Target: a DNA repair protein from Allopontixanthobacter.

Target sequence: MPLADPRFLTFVRSHFENAREERLHVTYLDSAGHYLADETLATGLTHCAATRARTLFAKAMAADAKGFILAHNHPSGICRPSEDDIRSTDRVRHLAAALDIPLIDHLIVTTAHIYSMQSGRLL

Starting minibinder sequence: YDDDEYFEDQFRVLIDFEFDLAFNRGYTPEERAALAELIRRLRRRLPRRNPRRFQELYNRFFGR

Predicted structure:
């Protein structure tokens, strides 16, 4: 599993170094859990949810992804999901299931920690 | 689980994908194929899951 590999966690954290605003990032995986591709889907609050879903799943198809991991940072340093994070993740999880490209996890990243929404624990 | 909230949400995503495919000229052939396949999955799966709700929403967005 990529989430047990400290090299993967370092890779995820690297996307948010020096970020002063929220960024949303996706990592696409094959059926064995191996890396296929990754993208930054949004920075800041200016992108609408429909645009992000279109980009997310179109790129998943192009990479022939069998699953994906979302990550975003909290510049505040609070490594816990907000209510909006929980609702948004649930919406994406259900859409992903309907499209047969499952959401594996959503990670919340701060300087000190990474929180896994799937497990409900710090990694 | 309240399927009605997520069902309409997924229907709106389908409509957004269909309008984007129809009117956006900037896609490469690979990007168009990817979007077309996502549309195909939703068009196949949403009516099977709730055919009455699908028809009601379709009439709301496209019919009178």
């Amino acid at each position: 599993m990529p989430l047990a590999d400290p090299r993967f966690l370092t890779f995820v954290r690297s996307h948010f170094e020096n970020a002063r605003e929220e960024r949303l990032h996706v990592t696409y995986l094959d059926s064995a859990g191996h890396y296929l591709a990754d993208e930054t889907l949004a920075t800041g609050l200016t992108h609408c949810a429909a645009t992000r879903a279109r980009t997310l799943f179109a790129k998943a198809m192009a990479a022939d992804a069998k699953g994906f991991i979302l990550a975003h940072n909290h510049p505040s340093g609070i490594c816990r999901p907000s209510e909006d994070d929980i609702r948004s993740t649930d919406r994406v999880r259900h859409l992903a299931a309907a499209l047969d490209i499952p959401l594996i996890d959503h990670l919340i990243v701060t300087t000190a920690h990474i929180y896994s929404m799937q497990s409900g624990r710090l990694l | 689980y309240d399927d009605d909230e997520y069902f309409e949400d997924q229907f709106r995503v389908l409509i957004d994908f269909e309008f984007d495919l129809a009117f956006n000229r900037g896609y490469t052939p690979e990007e168009r194929a990817a979007l077309a396949e996502l549309i195909r999955r939703l068009r196949r799966r949403l009516p099977r899951r709730n055919p009455r709700r699908f028809q009601e929403l379709y009439n709301r967005f496209f019919g009178r």

All structures and outcomes described here were predicted by a model, and none was measured.

## Trial 1: Q55A

Q55A ranked lower than the starting design, which remained the running best. Binder Gln55, in helix 3, had no lasting contact with the target, yet the alanine variant could not be placed reliably. The contacts do not explain the drop.

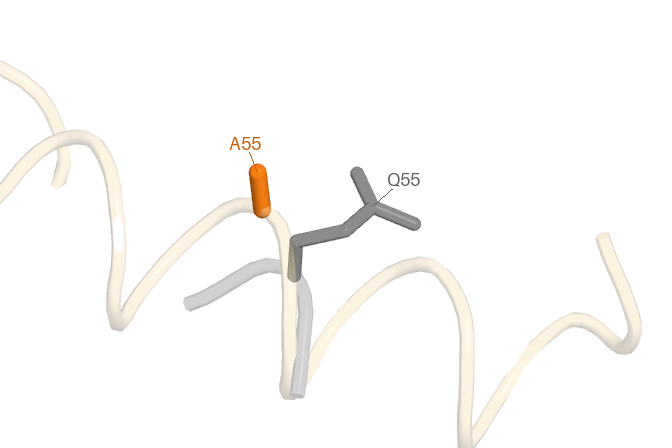
Q55A, with the old side chain gray and the new one orange; target residues, blue in close-ups, are too distant to appear here. These views use one predicted model apiece and draw its polar contacts as dashes; the text follows the consensus of the predictions, so the two can differ.

## Trial 2: E5D+L42Y

E5D+L42Y weakened the modelled interaction. Binder Glu5 in helix 1 had no regular partner, whereas Leu42 in helix 2 rested against target Leu99. The variant's binding position was uncertain. A bulky tyrosine may fit poorly beside Leu99, but the two substitutions were not tested separately.

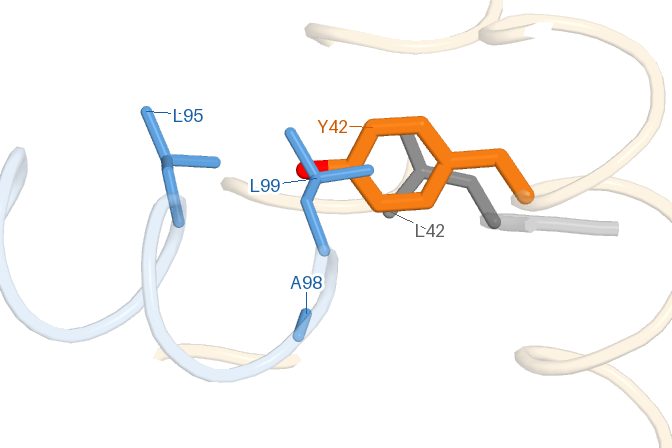
L42Y beside target Leu95, Ala98 and Leu99.

## Trial 3: Q10F+R45N

Q10F+R45N scored about level with the running best and was not kept. In binder helix 1, Phe10 retained glutamine's contact with target Leu95 and added His94. In helix 2, Asn45 preserved arginine's hydrogen bond to the target's Ala98 backbone and added one to Asp100. Binder Val13 lost its packing against target Leu95, possibly offsetting those gains.

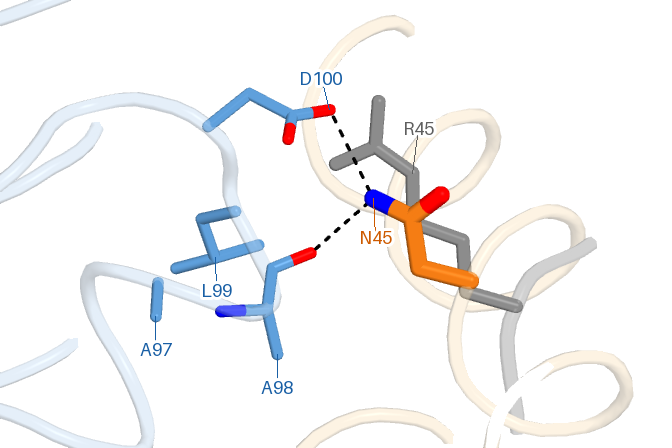
R45N with target Ala97, Ala98, Leu99 and Asp100.

## Trial 4: Y1M+E30I

Y1M+E30I ranked higher and became the running best. At the binder's N-terminus, Tyr1 had grazed target His94, and Met1 grazed Arg91 instead. In helix 2, Glu30 had no stable contact, while Ile30 just reached target Ala62. A nonpolar side chain plausibly suits that alanine's methyl group, although either substitution could have supplied the gain.

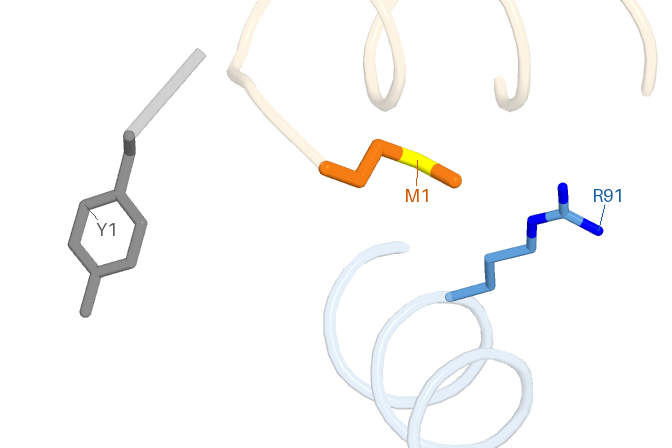
Y1M near target Arg91, with the old binder laid onto the new pose.

## Trial 5: L38Q

With L38Q, the modelled interaction became much weaker. Binder Leu38, in helix 2, had nestled against target Phe57, Met61 and Leu99, and the glutamine variant had no dependable placement. Burying a polar amide in this hydrophobic patch probably costs hydrogen bonds to water without replacing them.

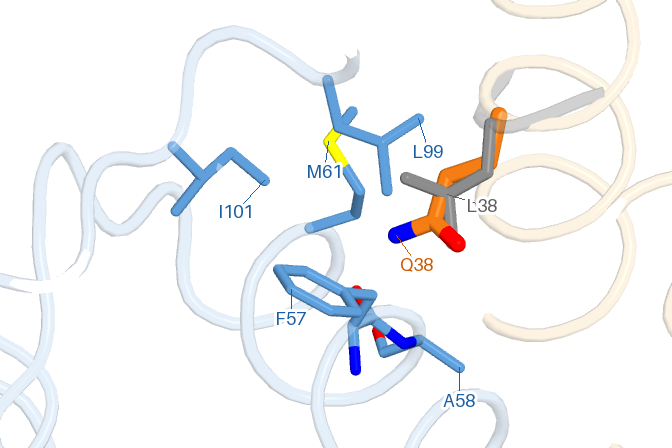
L38Q laid onto the earlier pose, with target Phe57, Met61 and Leu99.

## Trial 6: R41L

R41L scored far below the running best. Arg41, in binder helix 2, had lain against target Met61 and Leu99 and hydrogen-bonded to the Leu99 backbone. With leucine, the model found no convincing arrangement. Leucine offers nonpolar surface but lacks arginine's reach and hydrogen-bond donors, which suggests that hydrophobicity alone is insufficient here.

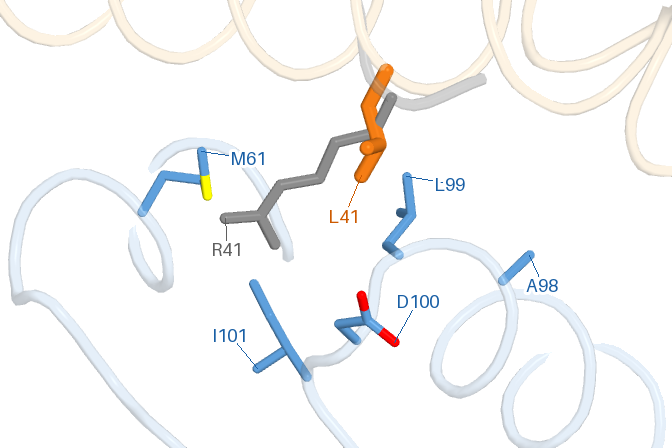
R41L beside target Met61, Leu99 and Asp100.

## Trial 7: D9K+E37D

D9K+E37D ranked far lower. Binder Asp9 in helix 1 had brushed target Arg91, and Glu37 in helix 2 had leaned on target Met61. The variant's contacts could not be assigned with confidence. Lysine may repel Arg91, and the shorter aspartate may fall short of Met61, but their effects cannot be separated.

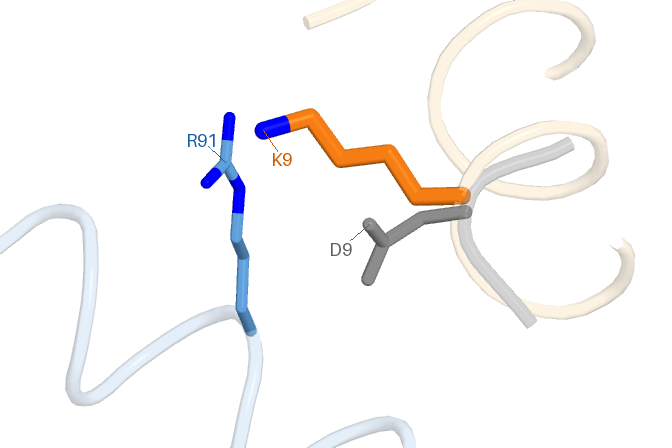
D9K laid onto the earlier pose, near target Arg91.

## Trial 8: Y27D+E31R

Y27D+E31R scored below the running best. In the binder loop between helices 1 and 2, Asp27 lost tyrosine's faint contact with target Arg54. In helix 2, Arg31 skimmed target Ala58 and Lys59, where Glu31 had no persistent partner. Binder Asp16 also traded its salt bridge with target Arg54 for packing against Ala50. Looser engagement of Arg54, or added positive charge near Lys59, may account for the decline.

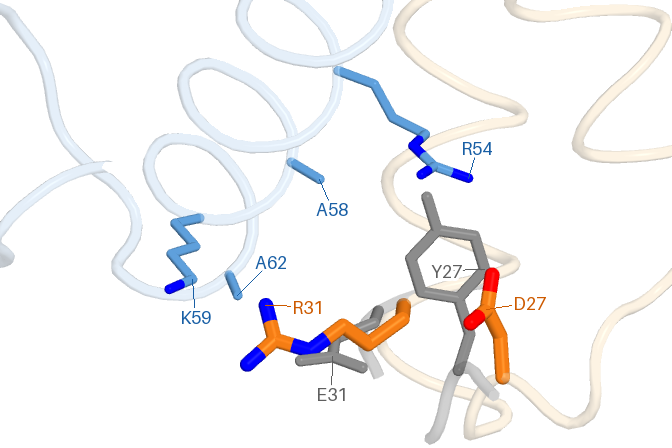
Y27D+E31R with target Arg54, Ala58, Lys59 and Ala62.

## Trial 9: E37K+L38Q

E37K+L38Q greatly weakened the modelled interaction. Binder Glu37 and Leu38 had both met target Met61, with Leu38 also covering Phe57 and Leu99. No trustworthy pose emerged for the variant. Since L38Q alone had caused a large drop, this trial revealed little about lysine at position 37.

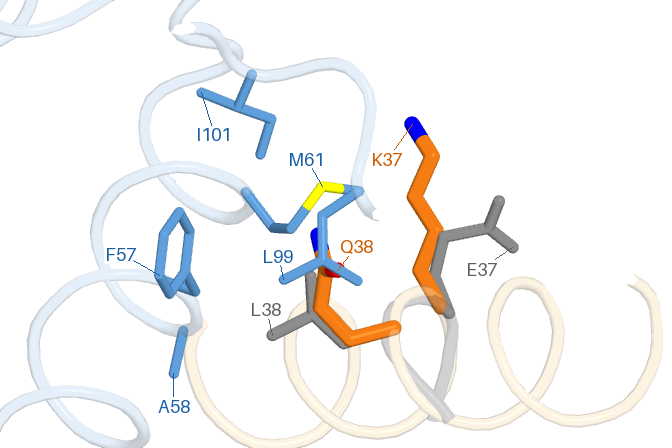
E37K+L38Q laid onto the earlier pose, with target Phe57, Met61 and Leu99.

## Trial 10: L42I

L42I ranked far below the running best. Binder Leu42 had sat against target Leu99, and the isoleucine variant could not be positioned reliably. Isoleucine matches leucine in size and is similarly hydrophobic, but branches nearer the backbone. Shape therefore seems to matter here, consistent with the tyrosine variant in trial 2.

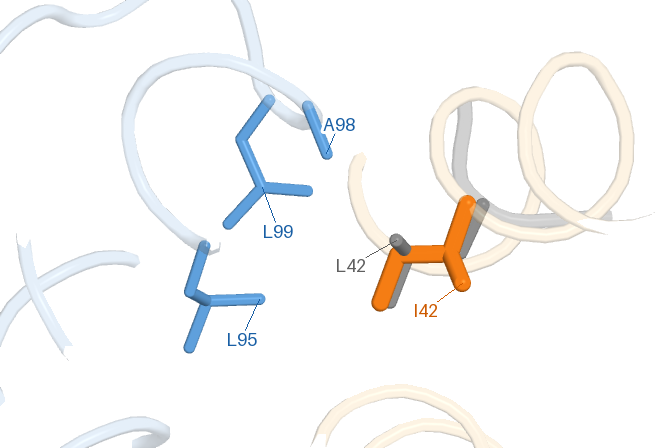
L42I beside target Leu95, Ala98 and Leu99.

## Trial 11: A34E+L38E

The modelled interaction was much weaker with A34E+L38E. In binder helix 2, Ala34 had fitted against target Ala58 and Met61, one turn from where Leu38 met the hydrophobic patch. The variant's placement was unresolved. Carboxylates are probably costly to bury on this surface, though the contribution of A34E itself is unknown.

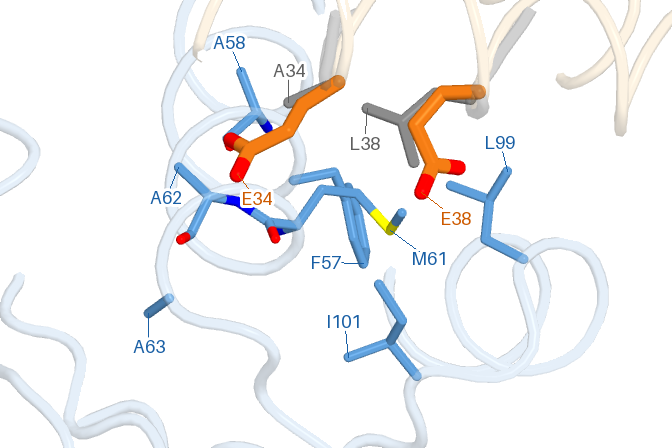
A34E+L38E laid onto the earlier pose, with target Phe57, Ala58, Met61 and Leu99.

## Trial 12: I30G

I30G ranked lower. Binder Gly30 lost isoleucine's light touch on target Ala62, and a new hydrogen bond from binder Tyr27 to target Arg54 did not compensate. Glycine removes nonpolar surface and may also loosen the start of helix 2.

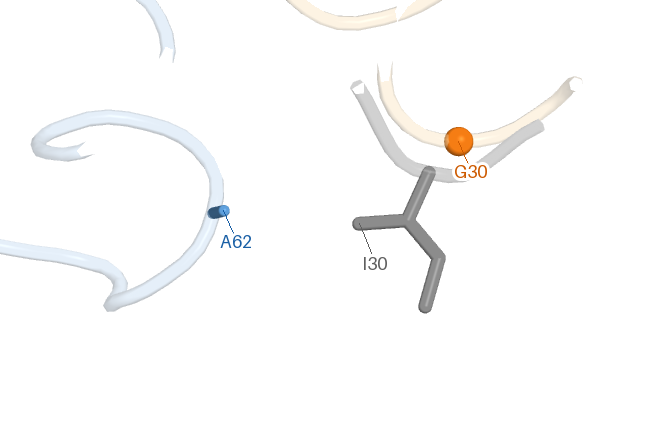
I30G near target Ala62.

## Trial 13: D9E+I30E

D9E+I30E scored far below the running best. Binder Asp9 and Ile30 had made glancing contact with target Arg91 and Ala62, respectively, and the variant had no well-defined pose. Restoring Glu30 may have undone the gain of trial 4, but lengthening the acid at position 9 could also matter. Such light contacts do not readily explain so large a fall.

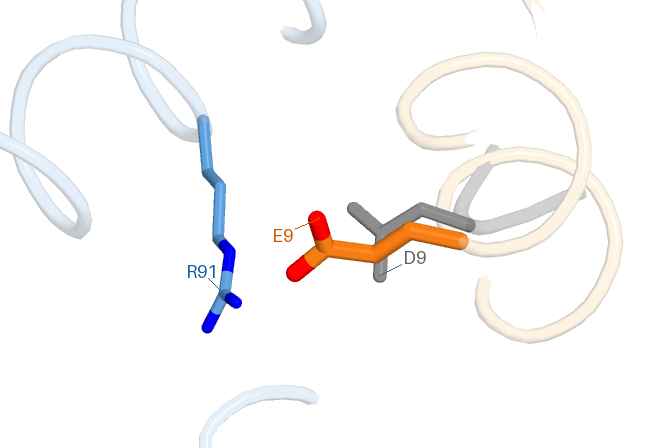
D9E near target Arg91.

## Trial 14: Y6V+Y27I

Y6V+Y27I strengthened the modelled interaction and joined Y1M+E30I in the running best. In binder helix 1, Tyr6 had spanned target Asp90, Arg91 and His94, while Val6 met only His94. In the loop, Ile27 lacked tyrosine's marginal contact with target Arg54. That arginine gained packing from binder Leu35 and lost its salt bridge to binder Asp16. The smaller side chains may have let the helices settle differently, though neither substitution can be credited alone.

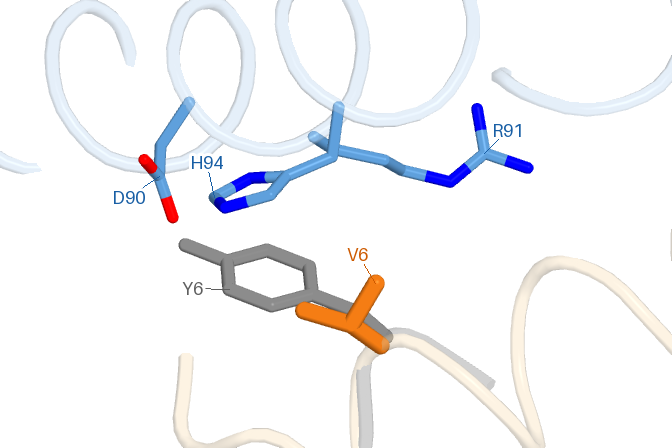
Y6V with target Asp90, Arg91 and His94.

## Trial 15: A36P

A36P scored far above the running best and was carried forward. Neither alanine nor proline at this position in binder helix 2 made sustained contact with the target. Nearby, however, the binder's Gly26 backbone gained a hydrogen bond to target Arg54, Ile27 settled against the same arginine, and Ile30 met target Ala58. Binder Arg45 lost its hydrogen bond to the target's Ala98 backbone. Proline usually disrupts helices, but here it may have bent helix 2 so that its start and the preceding loop fitted the target better.

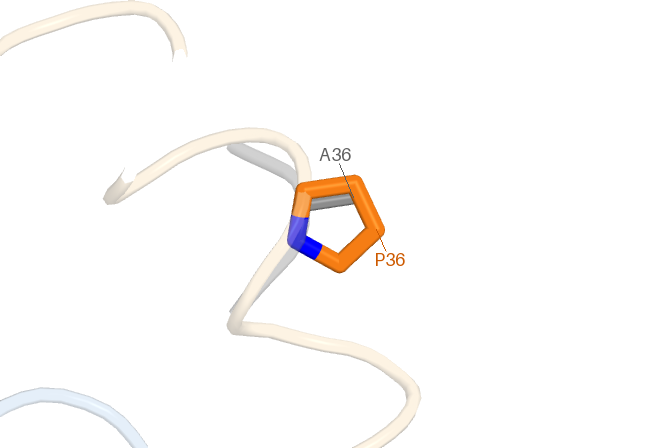
A36P, with no target residue close enough to be drawn.

## Trial 16: F7V+F54A

F7V+F54A ranked lower. Binder positions 7, in helix 1, and 54, in helix 3, had no consistent target contact before or after, so the interface offers no explanation. The phenylalanines may have supported the binder's own fold.

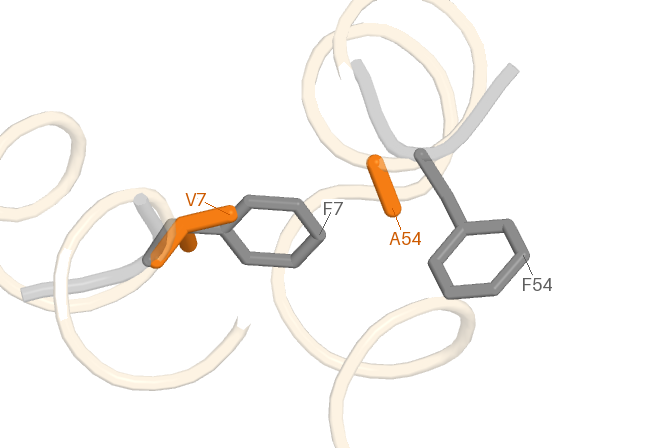
F7V+F54A, with no target residue near enough to appear.

## Trial 17: D9L+A33R

D9L+A33R left the modelled interaction essentially unchanged and was not adopted. In the running best, binder Asp9 both lay against target Arg91 and formed a salt bridge with it, and Leu9 kept only the packing. Position 33 in helix 2 had no lasting target contact as either residue. Binder Gln10 gained contact with target Ala98, and binder Arg45 regained its hydrogen bond to that residue's backbone, perhaps balancing the lost charge pair.

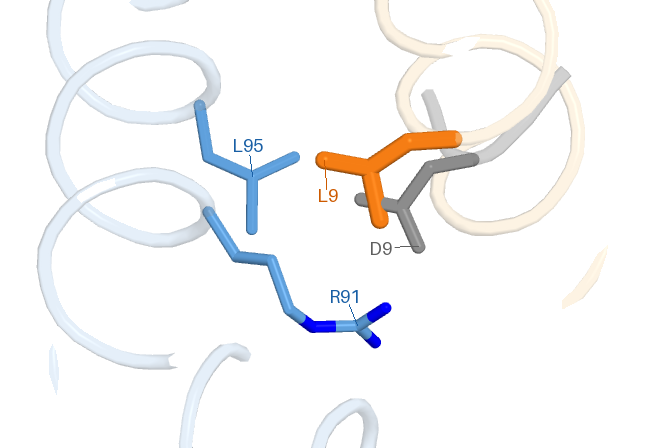
D9L with target Arg91 and Leu95.

## Trial 18: D9L+R49L

D9L+R49L ranked about even with the running best, which was retained. Binder Leu9 again touched target Arg91 without the salt bridge, and neither residue at position 49 in helix 2 engaged the target steadily. Binder Met1 gained packing against target Asp90, while binder Arg45 lost a salt bridge to target Asp100. Together with trial 17, this suggested that the charge on Asp9 was dispensable.

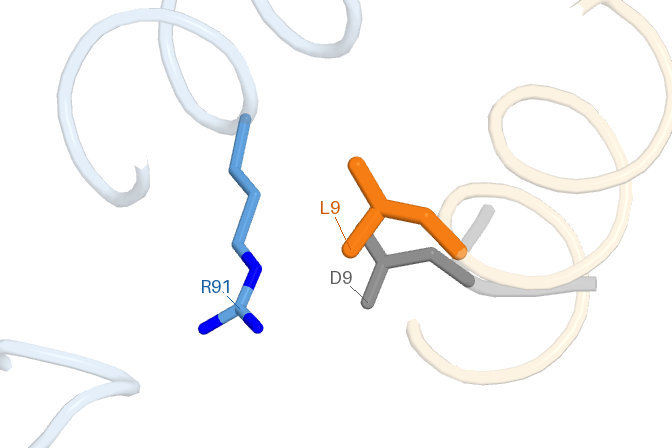
D9L beside target Arg91.

## Trial 19: V6T+D9L

V6T+D9L scored below the running best. Binder Thr6 rested on target His94 as valine had, and Leu9 again kept the packing with target Arg91 but lost the salt bridge. Because D9L had been tolerated in other pairings, threonine is the likelier cause, perhaps because its hydroxyl suits the histidine ring less well than valine's methyl. V6T was not tested alone.

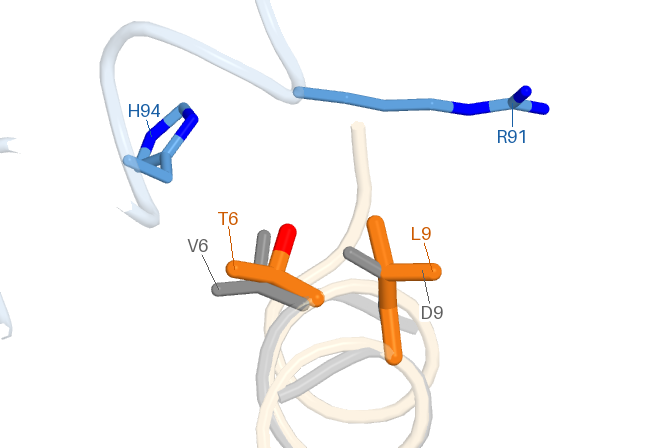
V6T+D9L with target Arg91 and His94.

## The final design

The overall best, from trial 15, carried Y1M+Y6V+Y27I+E30I+A36P. It ranked far higher than the starting design, and its interface was predicted with confidence.

Final sequence: MDDDEVFEDQFRVLIDFEFDLAFNRGITPIERAALPELIRRLRRRLPRRNPRRFQELYNRFFGR

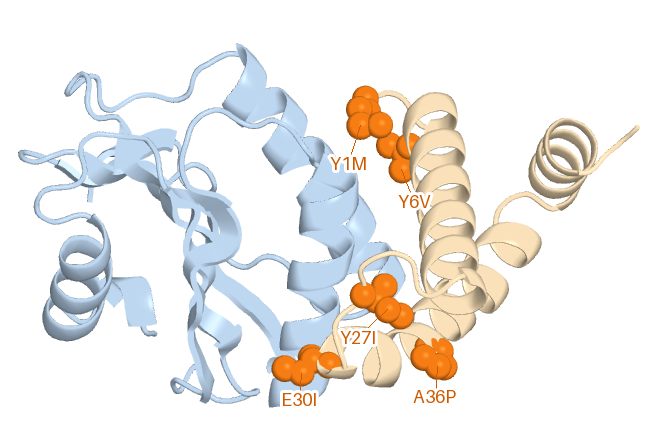
The final complex, with the target pale blue, the binder pale orange and side chains that differ from the start as orange spheres.

## What the predictions favor

The predictions favor a binder whose helix 2 covers target Phe57, Met61 and Leu99. The clearest preferences are leucine at binder positions 38 and 42, and arginine at 41, which combines packing with a hydrogen bond to the target backbone. Binder Ala34 and Glu37 border this patch, though they were changed only in pairs.

Around target Arg54 and Ala58, the favored arrangement has proline at binder position 36, apparently acting indirectly, and nonpolar isoleucine at 30. Binder Phe17, Ile27 and Leu35 flank Arg54, while Asp20, Glu31 and the Gly26 backbone supply its polar partners. Along binder helix 1, a small nonpolar residue at 6 appears to suit target His94, Gln10 and Val13 cover target Leu95, and either aspartate or leucine at 9 can face target Arg91.

The predictions argue against polar or charged residues at binder position 38, differently shaped side chains at 42, leucine at 41 and glycine at 30. They also advise caution in trimming residues outside the interface, such as binder Gln55 or the Phe7 and Phe54 pair.